Designing a nanobody against the ribonuclease P protein

The surface covered by this nanobody combined two strands, stretches of helix and several loops, with exposed hydrophobic side chains lying among charged ones. It belonged to the protein component of ribonuclease P from Actinomycetes, and the sequence used may represent just one domain.

Target sequence: MLDHGQRIHRSADFGAAIRRGRRVSRGGLVMHVQERIGRSEPTRCGFVVSKSVGGSVVRHRVTRQLRHLCHDHYASFAPGSIVVVRALPSAATHSFSQLSANFESILEKFRNGRPRGN

Starting nanobody: EVQLVESGGGLVQAGGSLRLSCAASGFTLEDWNDYWYRQAPGKEREWVAAILLLFGTKYADSVKGRFTISRDNSKNTVYLQMNSLKPEDTAVYYCNVIRSENIDKIYSYWGQGTQVTVSS

Backbone model:
Amino acid sequence: MLDHGQRIHRSADFGAAIRRGRRVSRGGLVMHVQERIGRSEPTRCGFVVSKSVGGSVVRHRVTRQLRHLCHDHYASFAPGSIVVVRALPSAATHSFSQLSANFESILEKFRNGRPRGN
Amino acid sequence: EVQLVESGGGLVQAGGSLRLSCAASGFTLEDWNDYWYRQAPGKEREWVAAILLLFGTKYADSVKGRFTISRDNSKNTVYLQMNSLKPEDTAVYYCNVIRSENIDKIYSYWGQGTQVTVSS
């Protein structure tokens, strides 16, 4: 369990990922990813689901679904990455299948934007 | 049995080239993040290059434009092409591959290292 000071540090890490990470959006989702090379710790996922998405029940459902999706795609992220997924209001009316498809589309856009290797 | 075997190191004059290989057996590299690190005597290990599943190739500033990382999935091998070598590139080079299965399980394998010596 994290103590109060550790939660503040983790919140700052998510803020940095939002400001400095690569950003892609699709279908009511926005994903920020900040890679941290040389780390062997697990990738961490954070979620931003504001009151604009809906009431408490809706926000908890969307957060749970996005957490599940981040875990399902955990292997796509380099170890030590910070991933922040924001839900826009339209996500409230999406089925899990629609959220999943949009999540995967974001990942594919990240992959298609990769620098060419030589 | 899982193994990574580096090869291709050696002695070379400044300005020369070497190609390092890291051959994997016991698993397939296609869905793994691939890394090269190096460690000079008396110094900490430093990252050199990576192939990331999501973001593609990345390089440390000290090697950009001179080194190229690549993978041949048919040979299950990661390469590091090193051109315009400098004495500062002298180090033991290590291959590292990592797969994050879930938050509780990260697979990480290291090779034994291969020596690169660049004479002035």

Residues are numbered sequentially along each chain, not by an antibody scheme. At the start, the binder's CDR2 loop lay against target residues Arg22, Val33, Glu35, Ile37, Phe77, Phe110 and Arg114. CDR1 touched the target's Ala78, the framework met its Ile37, and CDR3 reached its Glu41, Pro42, Tyr74, Ala75 and Pro79.

All structures and outcomes here came from computational predictions of the interface, not from measurements. Each step made a mutation in the current lead, the best design up to that point, and was compared with it.

1. G56L ranked far worse than the starting design. The binder's Gly56, in CDR2, had only grazed the target's Arg114, and with leucine there the complex could not be modelled with confidence. Glycine needs little room and allows unusual backbone angles, so the loop may have depended on either property.

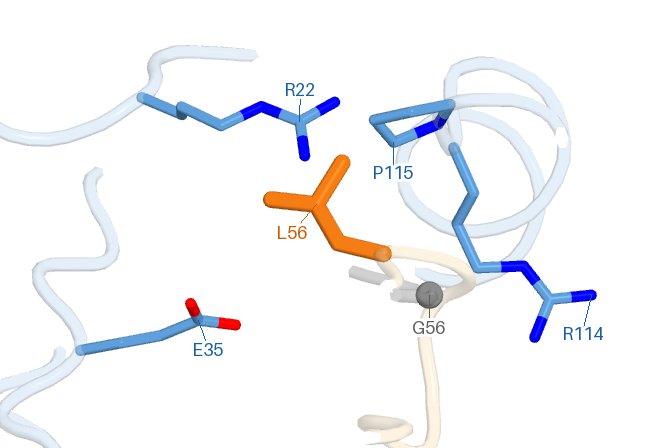
G56L laid onto the earlier design's pose near target Arg22, Glu35 and Arg114, with the old side chain gray, the new one orange and target residues blue. In every panel, a dashed line is a polar contact in that particular model; the text goes by what most predictions agree on, which may be fewer bonds.

2. L54K also ranked far worse. The binder's Leu54, in CDR2, had rested against the target's Phe77 and Phe110, whereas the lysine variant had no reliable pose. A charged amine is costly to bury among aromatic rings, which probably made it a poor substitute.

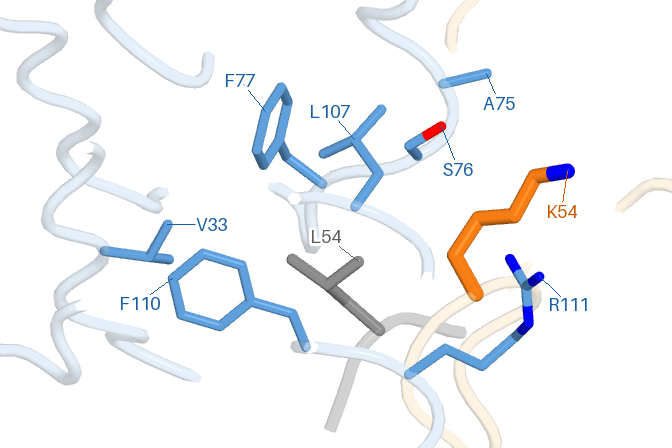
L54K with target Val33, Phe77, Leu107 and Phe110.

3. With G56Y, the design ranked far worse. The tyrosine reached the target's Arg22, and binder Tyr35 picked up target Ile37. In CDR3, however, Ser100 lost its backbone hydrogen bond to target Ala75, and Ile106 left target Glu41. Accommodating a ring in place of glycine seemed to disturb distant parts of the interface.

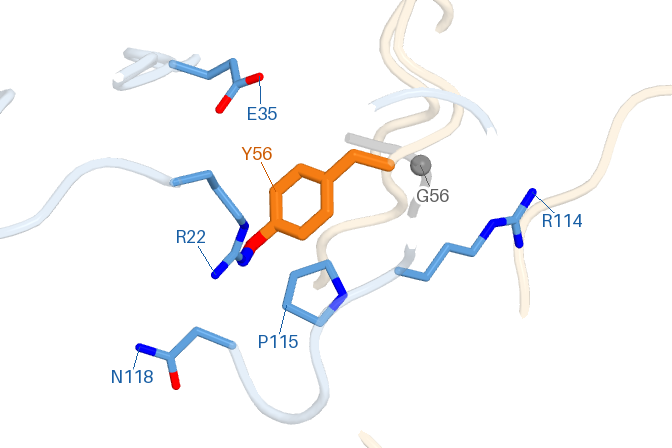
G56Y with target Arg22, Glu35 and Arg114.

4. N33D ranked far worse, leaving the starting design in the lead. The binder's Asn33, in CDR1, had lain against the target's Ala78, but no trustworthy pose emerged with aspartate. The two side chains are almost the same shape, so the added charge or the lost hydrogen-bond donor was the likelier cause.

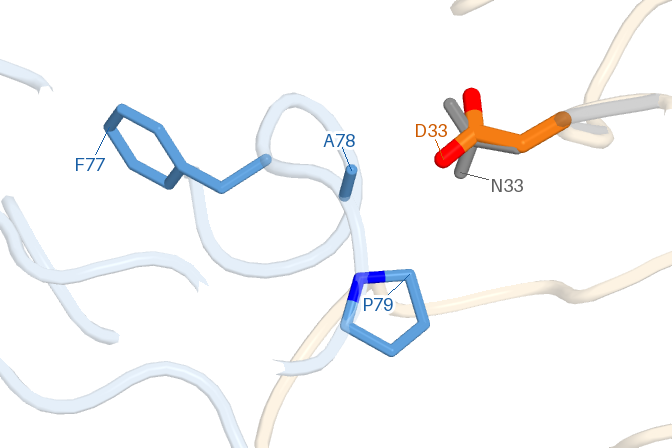
N33D laid onto the earlier design's pose, beside target Phe77, Ala78 and Pro79.

5. I103P ranked better and was carried forward as the current lead. At this CDR3 position, proline leaned on the target's Tyr74 just as isoleucine had. Binder Tyr35 gained target Ile37 and binder Ile106 lost target Glu41, but both shifts had also accompanied G56Y. The contacts therefore did not explain the improvement.

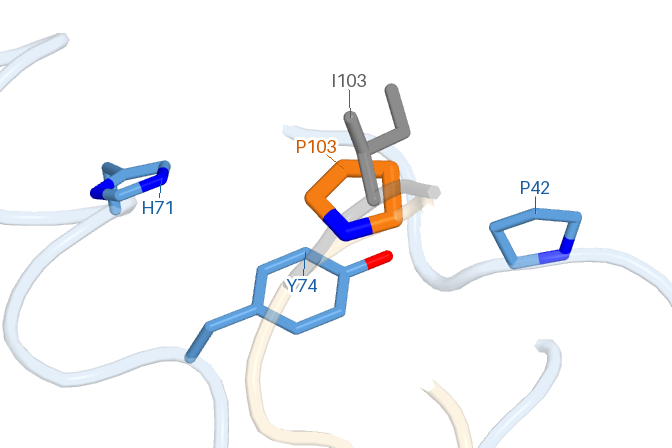
I103P with target Pro42, His71 and Tyr74.

6. L52T ranked better again, so the current lead now carried both Thr52 and Pro103. In CDR2, Leu52 had pressed against the target's Glu35 and Ile37. Threonine gave up Ile37, stayed against Glu35, formed a hydrogen bond to it and also touched target Ala78. Its small size and hydroxyl group plausibly suited a spot beside a carboxylate, to which leucine offered no polar partner.

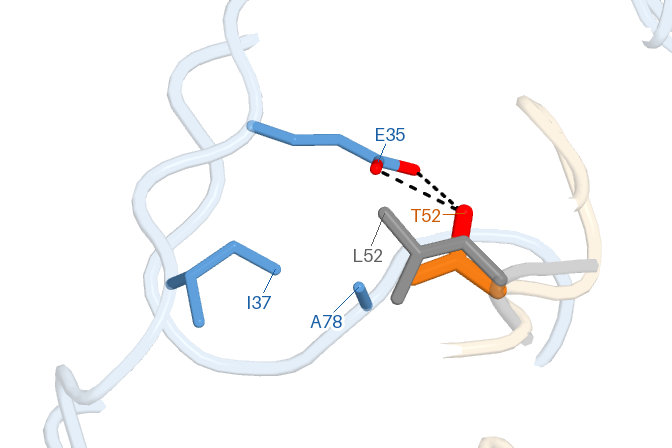
L52T with target Glu35, Ile37 and Ala78.

7. L54W ranked far worse than this new lead, in which the binder's Leu54 nestled among target Val33, Phe77, Leu107 and Phe110. With tryptophan, the binder's placement became uncertain. Hydrophobic character alone was evidently not enough, and the indole ring may have been too large for the pocket.

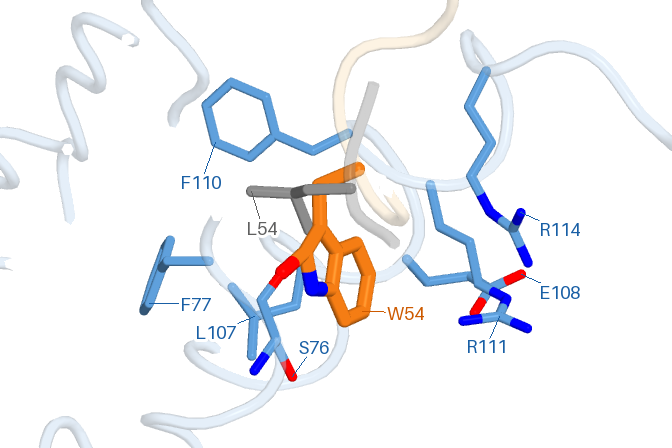
L54W with target Phe77, Leu107, Phe110 and Arg114.

8. T57S ranked about level with the current lead and was not kept. The binder's Thr57, in CDR2, had touched Gly117 near the target's C-terminus, while serine only brushed the neighbouring Asn118. The threonine methyl group and its peripheral contact appeared to contribute little.

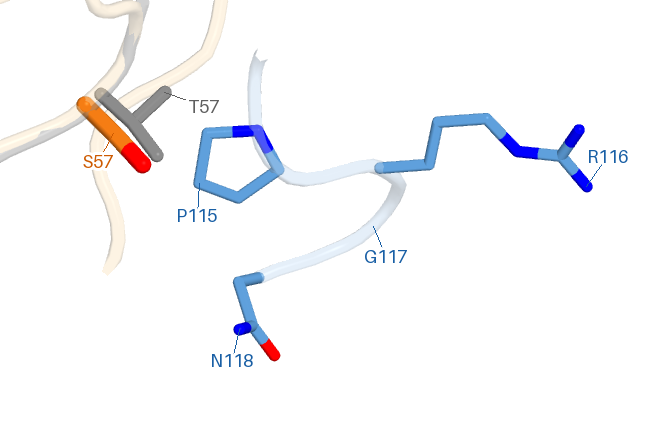
T57S with target Arg116, Gly117 and Asn118.

9. P103R left the ranking essentially unchanged, and proline stayed. Arginine still lay against the target's Tyr74. Binder Ile98 gained target Ser40 and binder Ile106 gained target Glu41 and Pro79, while binder Lys58 lost target Ile37. That a long, charged side chain could stand in for proline suggested a permissive, partly exposed position.

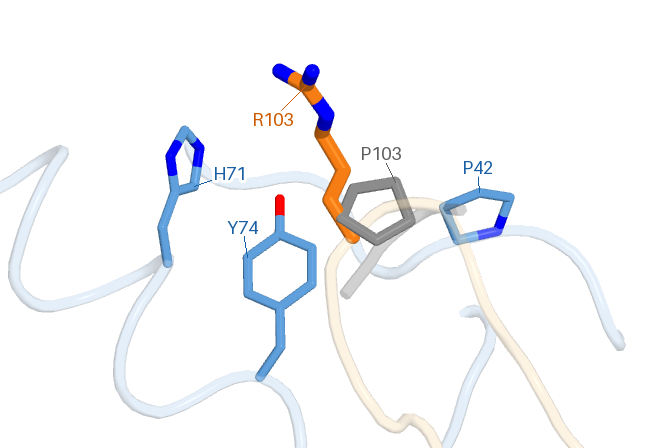
P103R with target Pro42, His71 and Tyr74.

10. G56D ranked worse. Aspartate made fuller contact with the target's Arg114 than glycine had, and binder Ile106 gained target Glu41 and Pro79. Yet no salt bridge appeared, and binder Leu53 lost its backbone hydrogen bond to Arg114. Placing an acid beside an arginine apparently did not repay the disturbance to the loop.

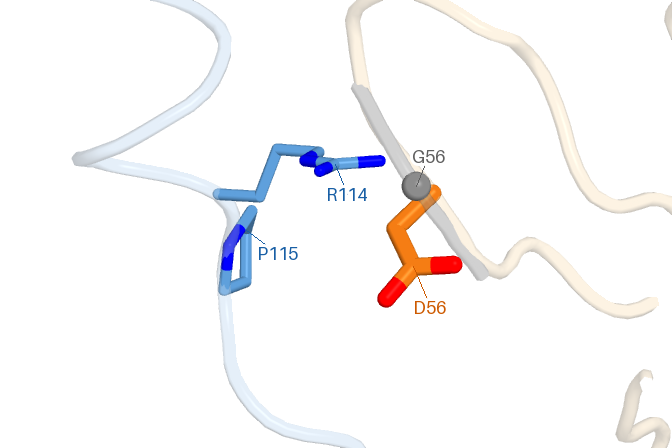
G56D with target Arg114 and Pro115.

11. L54P produced a design that ranked far worse. Of leucine's hydrophobic partners on the target, proline kept only Phe110, though it added a backbone hydrogen bond with target Arg111. Binder Leu53 traded its hydrogen bond to target Arg114 for a backbone bond with Ala78 and contact with Ser76. The loop seemed to have resettled, with new bonds that could not make up for a poorly filled pocket.

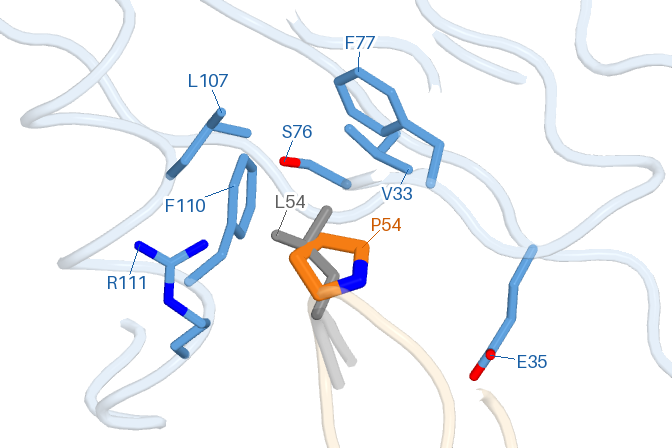
L54P with target Val33, Phe77, Leu107, Phe110 and Arg111.

12. N33D, repeated on the lead carrying Thr52 and Pro103, ranked worse. This time there was a pose to inspect, and aspartate touched the target's Ala78 just as asparagine had. The contacts gave no explanation, although an unpartnered charge beside a nonpolar side chain would fit both results. The penalty was milder here, showing that a mutation's effect could depend on the rest of the binder.

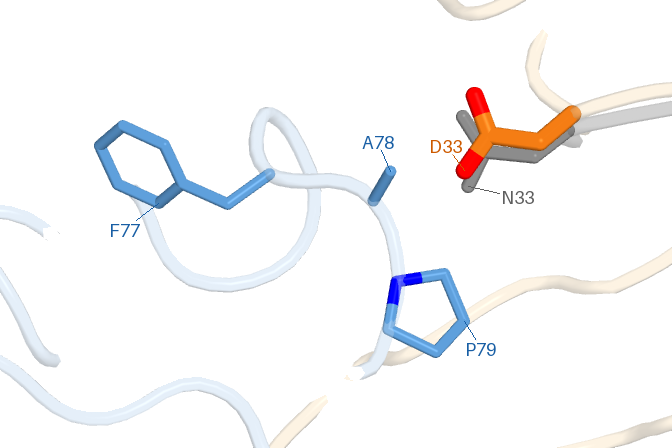
N33D with target Phe77, Ala78 and Pro79.

13. N33W ranked far worse. Tryptophan spread beyond the target's Ala78 onto Ser76 and Phe77, and binder Ser100 gained target Pro79. Meanwhile, the binder's Thr52, Leu54 and Ser100 lost their contacts with target Ala78, Val33 and Tyr74, respectively. The bulky ring probably won its own contacts by displacing the neighbouring loops.

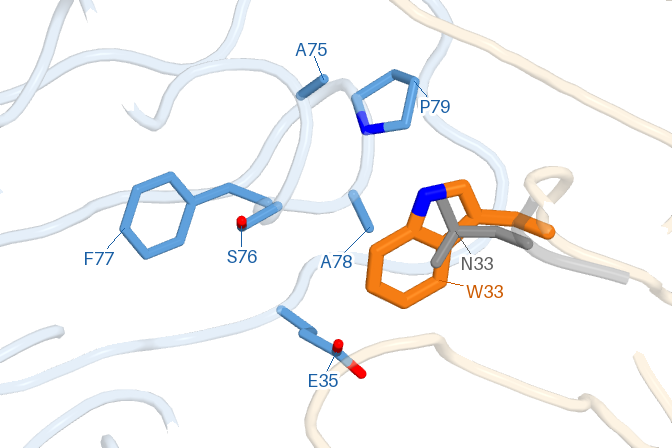
N33W with target Ser76, Phe77 and Ala78.

14. For T52W, the ranking was far worse. Tryptophan covered the target's Glu35, Ile37 and Ala78 but lacked threonine's hydrogen bond to Glu35. The lead's salt bridge from binder Lys58 to that glutamate also broke, while binder Tyr35 and Leu54 lost target Ile37 and Val33. Bulk here seemed to crowd out the polar pairing around Glu35.

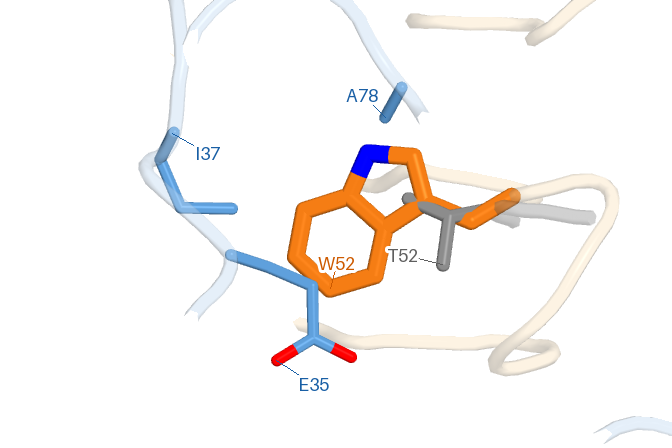
T52W with target Glu35, Ile37 and Ala78.

15. T52K likewise ranked far worse. Although lysine could in principle pair with the target's Glu35, it held no stable contact with the target at all. Binder Lys58 lost its salt bridge to Glu35, binder Leu53 its hydrogen bond to target Arg114, and binder Tyr35 its contact with target Ile37. The side chain was probably too long for this site, despite its complementary charge.

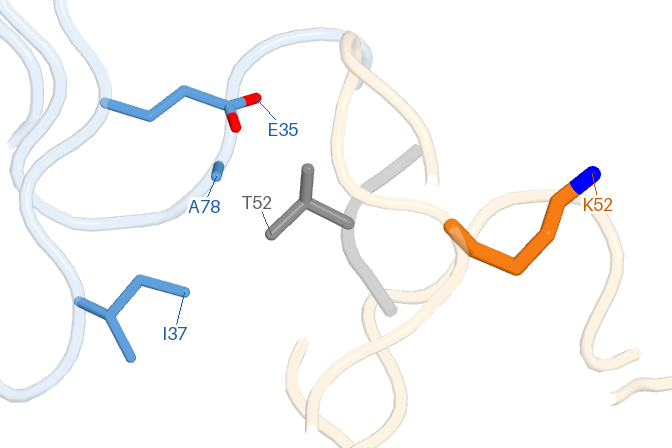
T52K with target Glu35, Ile37 and Ala78.

16. G56I ranked far worse. Isoleucine met the target's Arg22 and Glu35, and the binder's Ala50, Leu53 and Phe55 gained target Ile37, Ser76 and Arg111, respectively. In exchange, binder Leu53 lost its hydrogen bond to target Arg114, Leu54 lost target Leu107, and Phe55 lost target Arg22. As with the other replacements for Gly56, a side chain seemed incompatible with the loop's preferred seating.

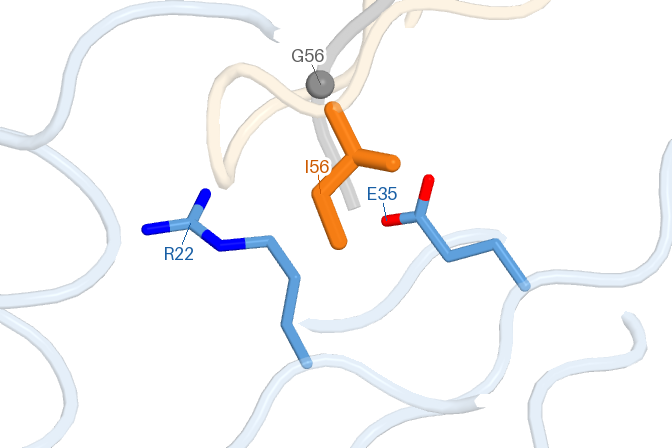
G56I near target Arg22 and Glu35, with the old binder laid onto the new pose.

17. Under F55V, the design ranked worse. The binder's Phe55, in CDR2, had spanned target Arg22, Val33, Glu35 and Phe110, and valine retained only Glu35. A broad aromatic ring can cover both hydrophobic residues and the carbon portions of charged ones, a reach that valine presumably lacked.

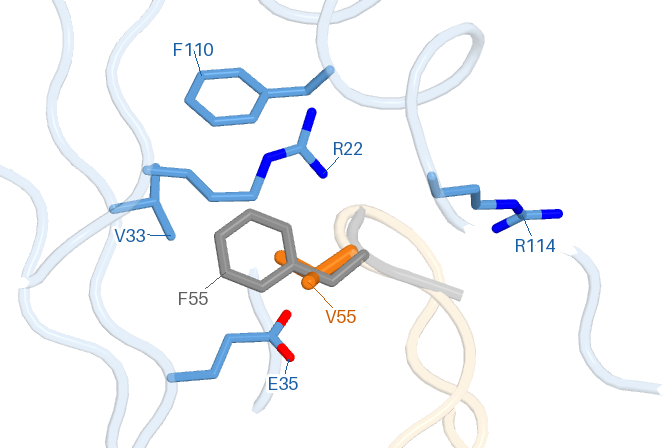
F55V with target Arg22, Val33, Glu35 and Phe110.

18. P103A ranked about the same as the current lead, which kept its proline. Alanine still touched the target's Tyr74, and the shifts around binder Ile98, Ile106 and Lys58 matched those seen with arginine. Since proline, arginine and alanine fared alike, proline's rigidity was unlikely to explain step 5. Removing isoleucine may have mattered more than what replaced it.

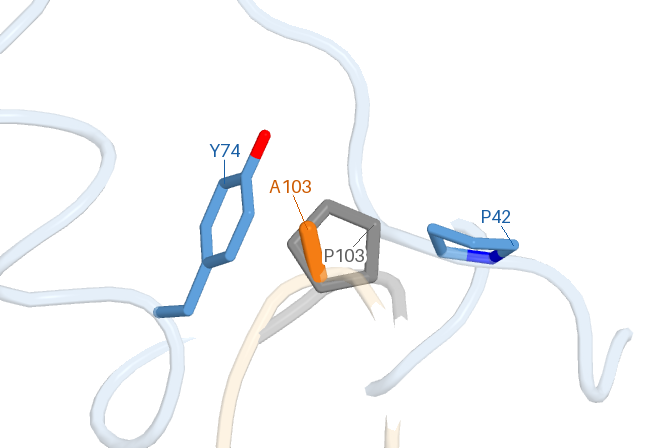
P103A with target Pro42 and Tyr74.

19. L54N ranked far worse. Leucine's contacts with target Val33, Phe77, Leu107 and Phe110 gave way to a complex with no dependable pose. Asparagine is close to leucine in size but polar, which suggested that this pocket needed hydrophobic character as well as a suitable shape.

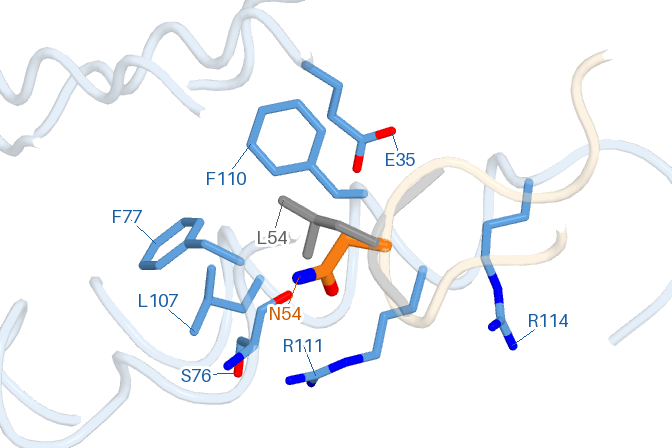
L54N laid onto the earlier design's pose, near target Phe77, Leu107 and Phe110.

The best design overall was the lead from step 6, carrying L52T+I103P. It ranked far better than the start, and its interface was predicted with confidence.

Final nanobody: EVQLVESGGGLVQAGGSLRLSCAASGFTLEDWNDYWYRQAPGKEREWVAAITLLFGTKYADSVKGRFTISRDNSKNTVYLQMNSLKPEDTAVYYCNVIRSENPDKIYSYWGQGTQVTVSS

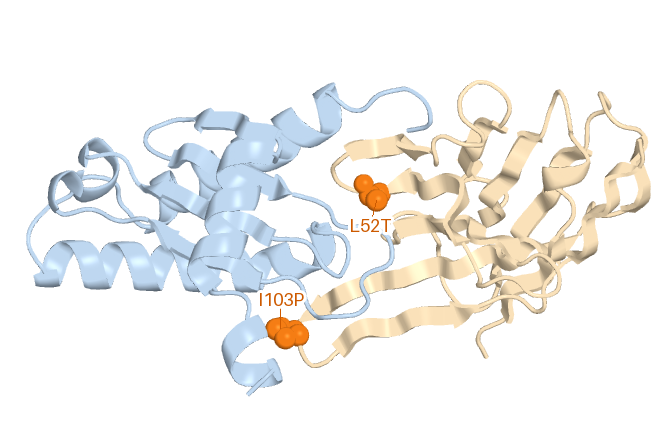
The whole final complex, with the target pale blue, the binder pale orange and the side chains changed by L52T+I103P as orange spheres.

Against this target, the predictions favored an interface carried by CDR2. Binder position 54 needed a medium-sized hydrophobic side chain among target Val33, Phe77, Leu107 and Phe110, and no tested replacement approached leucine. Position 55 favored a broad aromatic ring over valine. Position 52 did best with a small hydrogen-bonding threonine, which shared target Glu35 with the binder's Lys58. Position 56 favored glycine, probably because it let the loop settle with the backbone of binder Leu53 bonded to target Arg114.

Outside that core, the predictions preferred a compact, neutral asparagine at binder position 33, against target Ala78. Position 57 accepted threonine or serine, and position 103 accepted proline, arginine or alanine beside target Tyr74. The changes to avoid were bulky or long side chains at 52, charge or bulk at 33, a smaller residue at 55, and polar, oversized or proline residues at 54. Replacing Gly56 was also disfavored, even when the new side chain added contacts of its own.